# Shaping a minibinder for a predicted exonuclease

The binder covers a patch of loops and helices where exposed proline and phenylalanine side chains lie among acidic and basic ones. This surface belongs to a predicted exonuclease from Pseudomonadota, annotated as an inhibitor of the KinA pathway to sporulation.

Target sequence: MTTDCLLVIDLECTCSDETTPVAEQVAPEAMEIIEIGAVIATLRGEVLDRFGRFVRPTERPALTEFCSKLTSIQQADVEKAAPLDTVLGQLSGWLDGHRHTLIGWGSWGAFDCRQFERECARKGFANPLGHIPHTNLKQRFAKRRKIQQVGMQRAILMVGLYPLGTHHRGLDDALNIARLVPHALGE

Starting binder, 69 residues: GVDTNVEITEEMDDQEIYLALLSLRFKAKRAGDEEALEEVKELFRKQMPRLHENDFGINIESIRKFLAQ

Predicted starting complex, target first:
Amino acid sequence: MTTDCLLVIDLECTCSDETTPVAEQVAPEAMEIIEIGAVIATLRGEVLDRFGRFVRPTERPALTEFCSKLTSIQQADVEKAAPLDTVLGQLSGWLDGHRHTLIGWGSWGAFDCRQFERECARKGFANPLGHIPHTNLKQRFAKRRKIQQVGMQRAILMVGLYPLGTHHRGLDDALNIARLVPHALGE
Amino acid sequence: GVDTNVEITEEMDDQEIYLALLSLRFKAKRAGDEEALEEVKELFRKQMPRLHENDFGINIESIRKFLAQ
């Protein structure tokens, strides 16, 4: 019954680009989580459980037009959501049922790990993932294949699959990343 | 002026590099520090081979537009 599992996380955050009016632009240090997609997956990529939540940004509550277009997350979605401290409590509670089988957590790149660290520290919240080893699956996938790092959608195509769901949505992207786990960590 | 001395290591992935350089760009723009902005452009040019399109939305075209200014 006990199977080693990896927690796979994808975040969506407040963001901006060059087309965003200067007053609305979001510096990296000011970014806030607006969606957490989390998946418990076996090392073979089997999805055992999932957790998806929008998060209400509190420091800069208005999403930029660029952010909404990129993520398909609308202002109304985040205004209805609980703030980060509440959602982190929900995530921690959801993880309680899986902790004894978790060997670590992973994401497609280092950003998600850094974002939890920065935002939790900035807001004075405990990071529920802070004591769980993190794996950068993008680096592992590329190193195993002896290639340059590639985005998640490209990696999905490289292993003979097609991306599912809506790109730049946290749970959909986390589910696709879970399909890549055996190709990043296998053998 | 804005201090553009940033540590970029071989262990950093493209998202970390991008965000570090973007942070410097924001600081230089806010300070009106044109010399720092030119230094940030040089840092972006140096790191371009390590920057890839990804799910975070690294926008290579936007970087190129910045470098052309």
């Amino acid at each position: 019954m006990t199977t080693d599992c990896l927690l796979v996380i994808d975040l969506e955050c407040t963001c901006s680009d060059e087309t965003t009016p200067v007053a609305e632009q979001v510096a990296p240090e000011a970014m806030e989580i607006i969606e957490i997609g989390a998946v418990i997956a076996t090392l073979r990529g089997e999805v055992l459980d999932r957790f998806g939540r929008f998060v209400r940004p509190t420091e800069r509550p208005a999403l930029t037009e660029f952010c909404s277009k990129l993520t398909s997350i609308q202002q109304a979605d985040v205004e209805k959501a609980a703030p980060l401290d509440t959602v982190l409590g929900q995530l921690s509670g959801w993880l309680d049922g899986h902790r004894h089988t978790l060997i670590g957590w992973g994401s497609w790149g280092a950003f998600d790990c850094r974002q939890f660290e920065r935002e939790c520290a900035r807001k004075g919240f405990a990071n529920p993932l802070g004591h769980i080893p993190h794996t950068n699956l993008k680096q592992r996938f590329a190193k195993r294949r002896k290639i340059q790092q590639v985005g998640m959608q490209r990696a999905i195509l490289m292993v003979g699959l097609y991306p599912l769901g809506t790109h730049h949505r946290g749970l959909d992207d986390a589910l696709n990343i879970a399909r890549l786990v055996p190709h990043a960590l296998g053998e | 002026g804005v201090d553009t001395n940033v540590e970029i290591t071989e262990e950093m992935d493209d998202q970390e590099i991008y965000l570090a350089l973007l942070s410097l760009r924001f600081k230089a723009k806010r300070a009106g520090d044109e010399e720092a902005l030119e230094e940030v452009k040089e840092l972006f040019r140096k790191q371009m081979p390590r920057l890839h399109e990804n799910d975070f939305g690294i926008n290579i075209e936007s970087i190129r537009k910045f470098l052309a200014q």

All structures and binding outcomes here come from computation, not measurement. Each variant is built on, and compared with, the best design so far, called the working design.

## 1. D14->E

Problem: Is the D14->E variant predicted to bind less well than the starting design?

Solution: No, better, and the change is kept. In binder helix 1, either acid forms a salt bridge with target K138. The longer glutamate may let its neighbours settle differently: binder D13 trades hydrogen bonds to target A110 and N136 for its own bridge to K138, and binder E11 moves its backbone hydrogen bond from target Q139 to Q149.

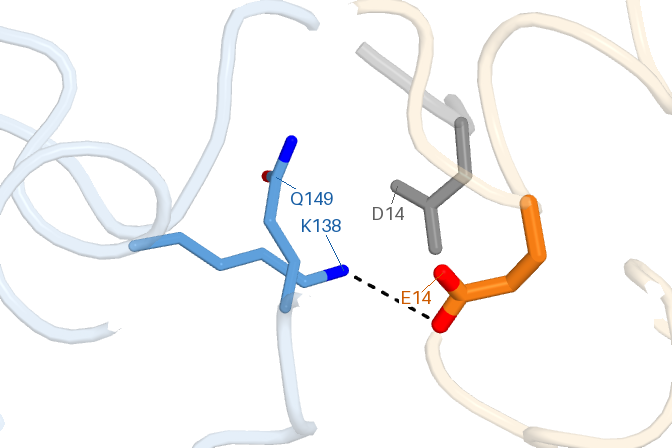
D14->E beside target K138 and Q149, with the old side chain gray, the new one orange and target residues blue. Each close-up shows one of several predicted models, with close polar atoms joined by dashes; the text goes by what most predictions agree on, which may be fewer bonds.

## 2. L19->V/S62->A

Problem: Determine whether L19->V/S62->A retains, exceeds or falls short of the working design's predicted binding.

Solution: It falls far short, with no reliable placement on the target. Binder L19 normally rests against target P28 and F111, and S62, in helix 3, against target E18. Smaller side chains may leave gaps, but neither change is tested alone.

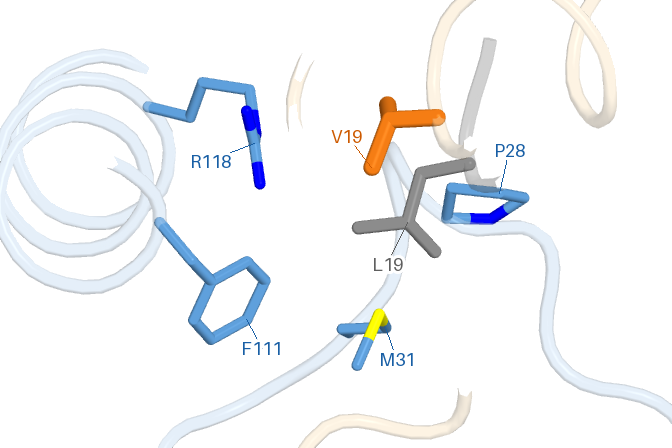
L19->V near target P28, M31, F111 and R118.

## 3. K29->Q/I58->L

Problem: If the binder carries K29->Q/I58->L, does its modelled binding get stronger?

Solution: Yes, and both changes carry forward. Neither position 29 in helix 1 nor loop position 58 touches the target steadily, before or after, and binder Q15 stops packing against target F111. The contacts do not explain the gain.

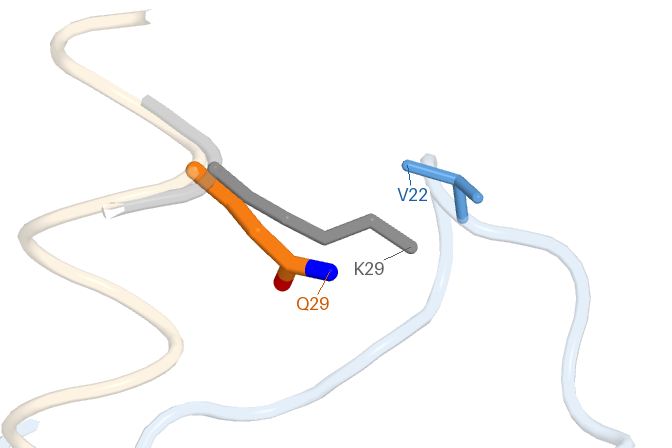
K29->Q near target V22.

## 4. F26->D

Problem: Is the F26->D variant expected to bind less well than the working design?

Solution: Yes, far less well. The binder's helix 1 phenylalanine lies across target Q25, V26, A27 and P28, whereas aspartate reaches only A27. A small, charged group apparently cannot replace the broad ring.

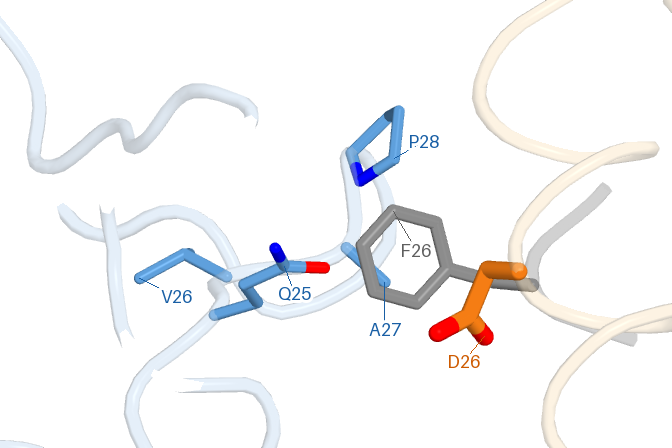
F26->D against target Q25, V26, A27 and P28.

## 5. S23->I

Problem: Does S23->I retain, exceed or fall short of the working design's computed binding?

Solution: It falls far short, and its docking is uncertain. Binder S23, in helix 1, sits against target P28 and hydrogen-bonds to target E29. Isoleucine lacks the hydroxyl, and its branched bulk probably crowds the site.

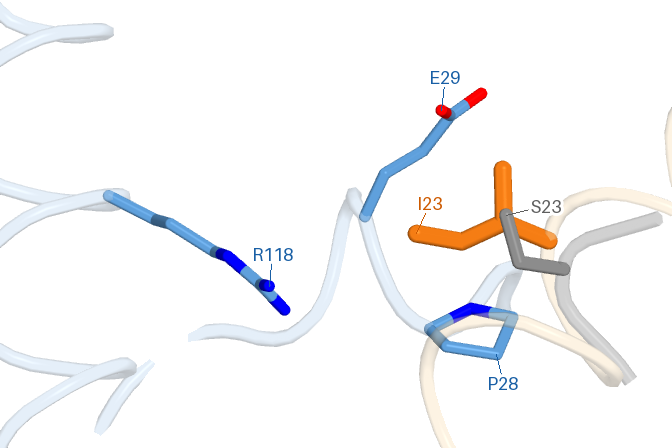
S23->I near target P28, E29 and R118.

## 6. E14->D

Problem: If the binder carries E14->D, does predicted binding strengthen?

Solution: No, it weakens greatly. Aspartate still pairs with target K138, but the binder shifts, and its D13 leaves that lysine for its earlier partners. This reversal supports the idea that glutamate's extra length lets both acids engage K138.

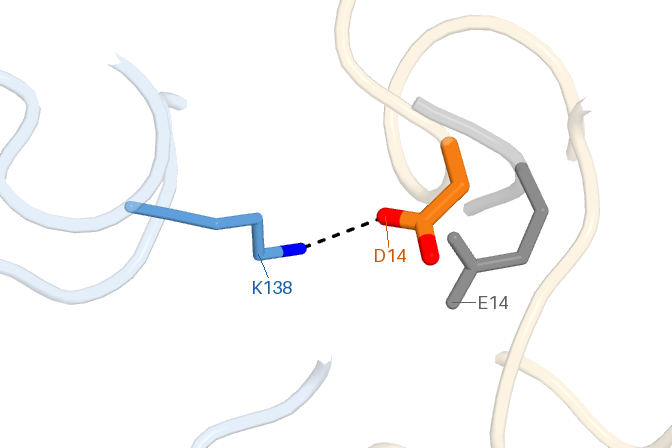
E14->D beside target K138.

## 7. K27->H/G57->Y

Problem: Is K27->H/G57->Y predicted to bind less well than the working design?

Solution: Yes, less well. Both original residues only graze the target. Now H27, in helix 1, hydrogen-bonds to target E29, while loop residue Y57 bonds to the target's C13 backbone and meets its C15 and M31. However, the binder shifts, its D13 losing the bridge to target K138 and its F26 losing target P28. These losses may outweigh the additions.

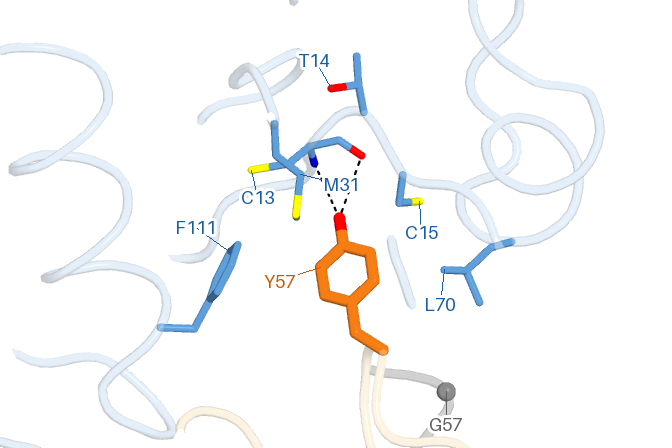
G57->Y near target C13, C15 and M31, with the old binder laid onto the new pose.

## 8. E11->Y/D55->F

Problem: Determine whether E11->Y/D55->F matches, exceeds or falls short of the working design's modelled binding.

Solution: It falls far short, without a dependable bound arrangement. In the working design's loops, E11 makes a backbone hydrogen bond to target Q149, and D55 brushes target L70 and Q153. Lost charge or added aromatic bulk at either position could be responsible.

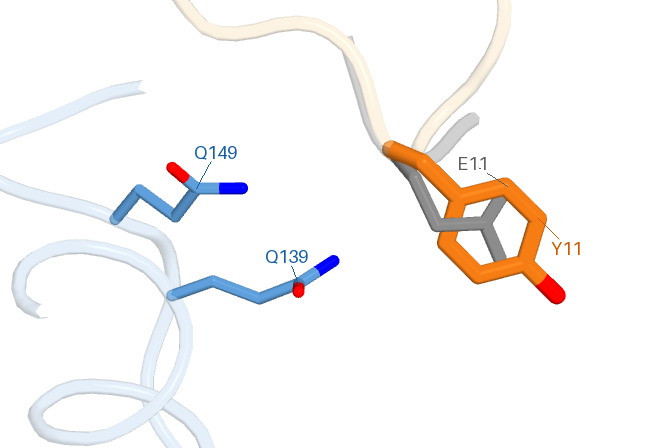
E11->Y near target Q139 and Q149.

## 9. E16->K

Problem: With E16->K, is binding expected to get stronger?

Solution: No, much weaker, and no clear docking emerges. Binder E16, in helix 1, forms a salt bridge with target R114. Lysine presumably turns that attraction into repulsion.

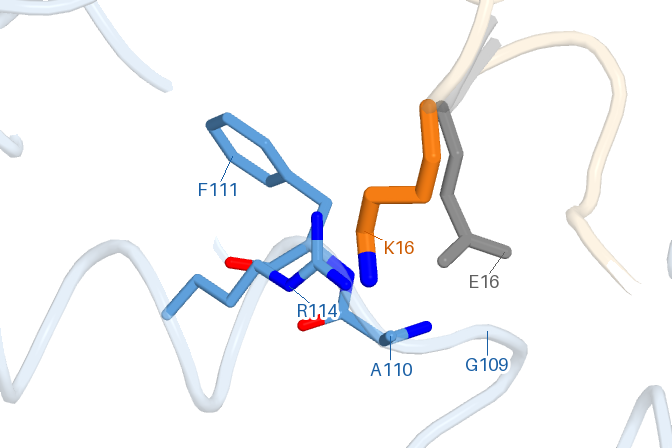
E16->K laid onto the earlier pose, near target A110, F111 and R114.

## 10. F26->Q

Problem: Is the F26->Q variant predicted to bind less well than the working design?

Solution: Yes, far less well. Of the target stretch from Q25 to P28, glutamine keeps only A27, just as aspartate does. Since glutamine is neutral, the missing ring is a likelier common cause than charge.

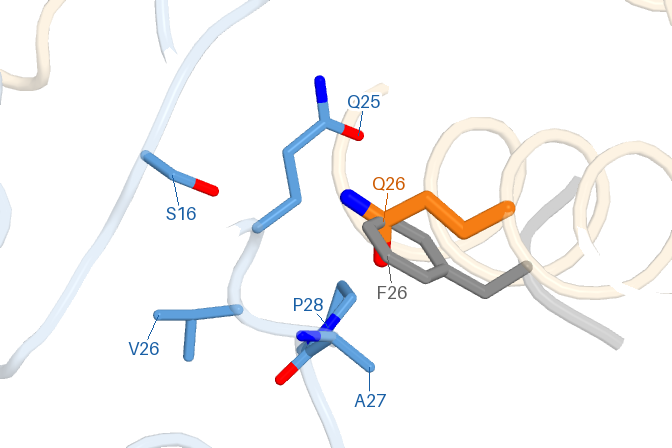
F26->Q beside target S16 and Q25 through P28.

## 11. E11->R/D13->P

Problem: Does E11->R/D13->P retain, exceed or fall short of the working design's computed binding?

Solution: It falls far short and cannot be placed reliably. Proline removes the binder loop's salt bridge to target K138 and restricts the backbone, perhaps disturbing position 11's bond to target Q149. Arginine adds positive charge near that lysine, so either change may contribute.

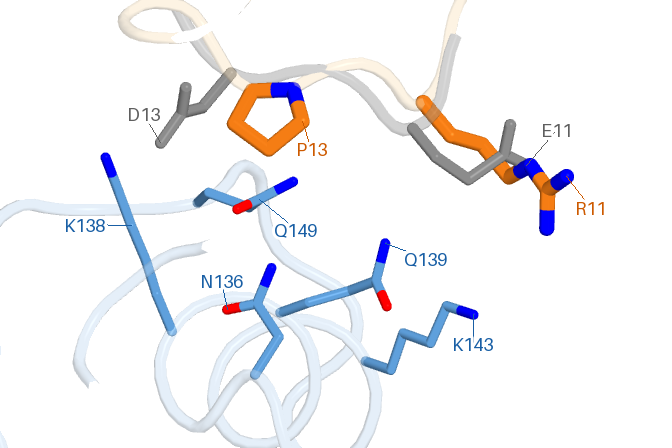
E11->R/D13->P laid onto the earlier pose, near target K138, Q139 and Q149.

## 12. D13->Y/F26->E

Problem: If the binder carries D13->Y/F26->E, does modelled binding strengthen?

Solution: No, it weakens sharply, leaving the binder's position uncertain. An acid paired with target K138 and the ring covering target Q25 to P28 disappear together. The other F26 variants suggest that losing the ring could suffice.

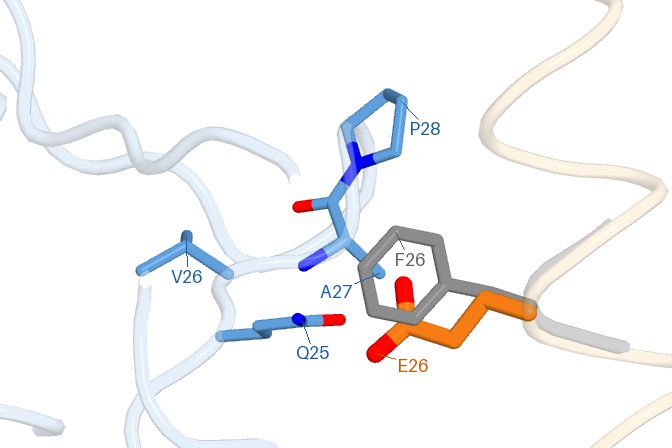
F26->E laid onto the earlier pose, beside target Q25 through P28.

## 13. F56->M

Problem: Is the F56->M variant expected to bind less well than the working design?

Solution: Yes, less well. Binder loop residue F56 lightly touches target F66 and L70, while methionine finds no lasting partner. The binder shifts, bringing its L58 against target F66 and its S62 to the backbone of target E18. The rigid ring may help position the loop.

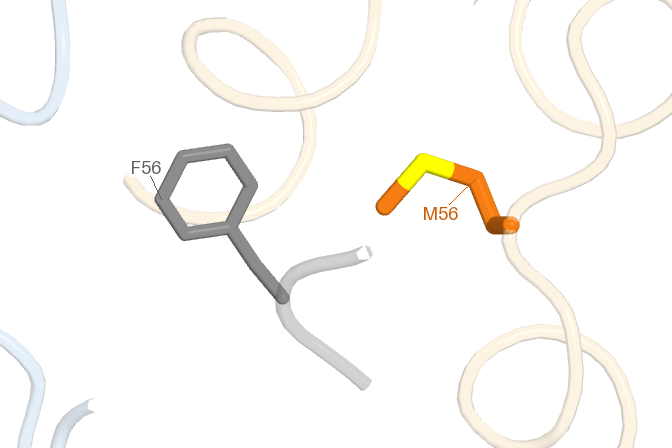
F56->M, with the old binder laid onto the new pose and no target residue close enough to draw.

## 14. R25->V

Problem: Determine whether R25->V retains, exceeds or falls short of the working design's predicted binding.

Solution: It exceeds it and becomes the working design. Helix 1 loses a salt bridge to target E18, and valine makes no steady contact. However, binder Y18 now hydrogen-bonds to that glutamate, and binder L22 settles against target D17 and E18. Removing the long arginine may let this target loop approach.

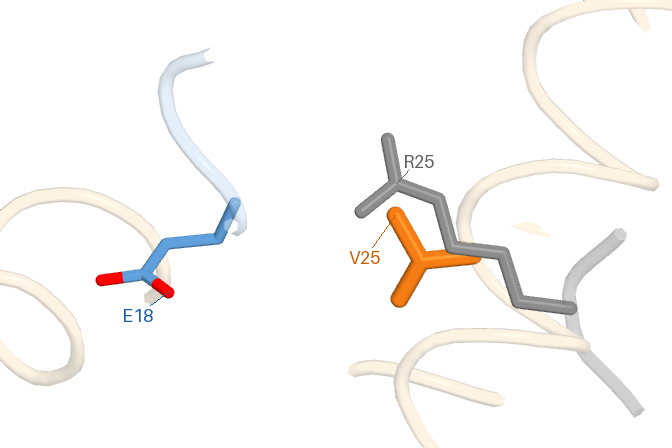
R25->V near target E18.

## 15. L22->T

Problem: With L22->T, does computed binding get stronger?

Solution: No, it gets much weaker. Binder L22, in helix 1, spans target D17, E18 and P28, and the shorter threonine holds none of them. The loss seems to spread: binder S23 loses its bond to target E29, binder F26 leaves target P28, and binder R30 nears the like-charged target R60.

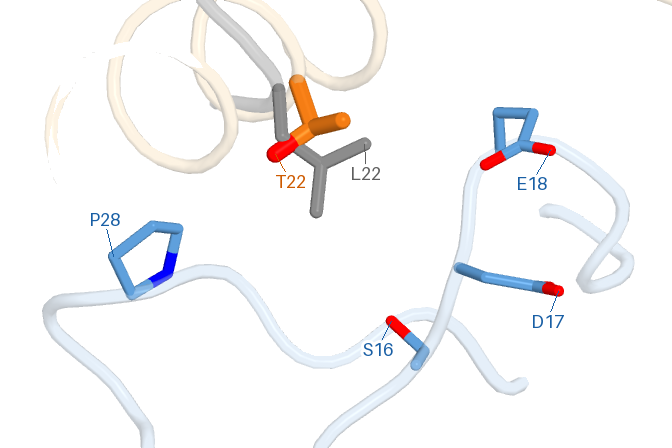
L22->T near target S16, D17, E18 and P28.

## 16. L22->E

Problem: Is the L22->E variant predicted to bind less well than the working design?

Solution: Yes, far less well, with no convincing placement. Glutamate would put negative charge where leucine meets target D17 and E18. Together with the threonine result, this suggests a need for nonpolar bulk here.

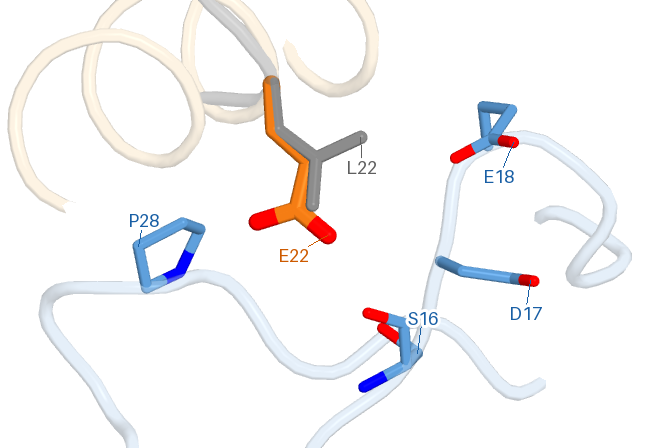
L22->E laid onto the earlier pose, near target D17, E18 and P28.

## 17. F56->Q

Problem: Does F56->Q retain, exceed or fall short of the working design's modelled binding?

Solution: It falls far short, and the complex is poorly defined. In the current working design, binder F56 rests against target F111. Polar glutamine probably suits that ring poorly, and methionine's earlier setback suggests that aromatic shape matters too.

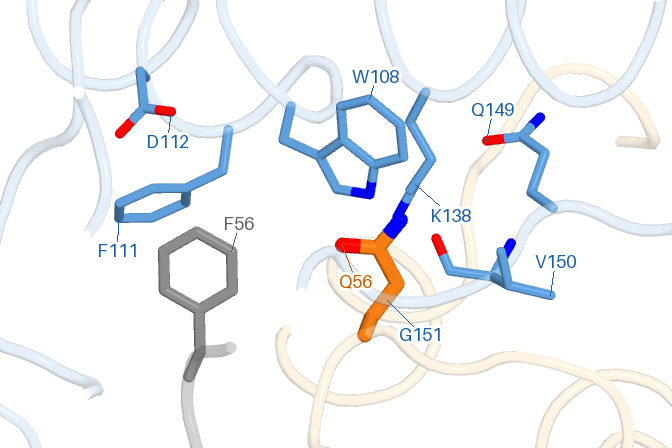
F56->Q laid onto the earlier pose, near target W108, F111 and K138.

## What the target asks of a binder

The best design overall is variant 14: GVDTNVEITEEMDEQEIYLALLSLVFKAQRAGDEEALEEVKELFRKQMPRLHENDFGLNIESIRKFLAQ

It carries D14->E/R25->V/K29->Q/I58->L and is predicted to bind far better than the start, with a confidently modelled interface.

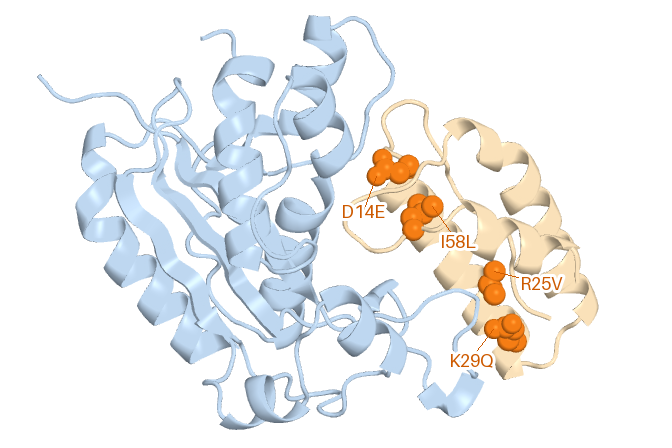
The final complex, with the target pale blue, the binder pale orange and side chains that differ from the start as orange spheres.

The predictions favor a binder helix that surrounds target P28 with nonpolar L19 and L22, aromatic F26, and a small S23 that hydrogen-bonds to target E29. They also favor binder acids facing target bases: D13 and the longer E14 at K138, and E16 at R114. Binder F56 supplies a ring against target F111, and valine is preferred to arginine at binder position 25. The evidence for L19 and D13 is less direct, since neither changes alone.

The predictions disfavor polar replacements at binder positions 22, 26 and 56, bulk at 23 and positive charge at 16. New contacts that come at the expense of this central set appear to be a poor trade.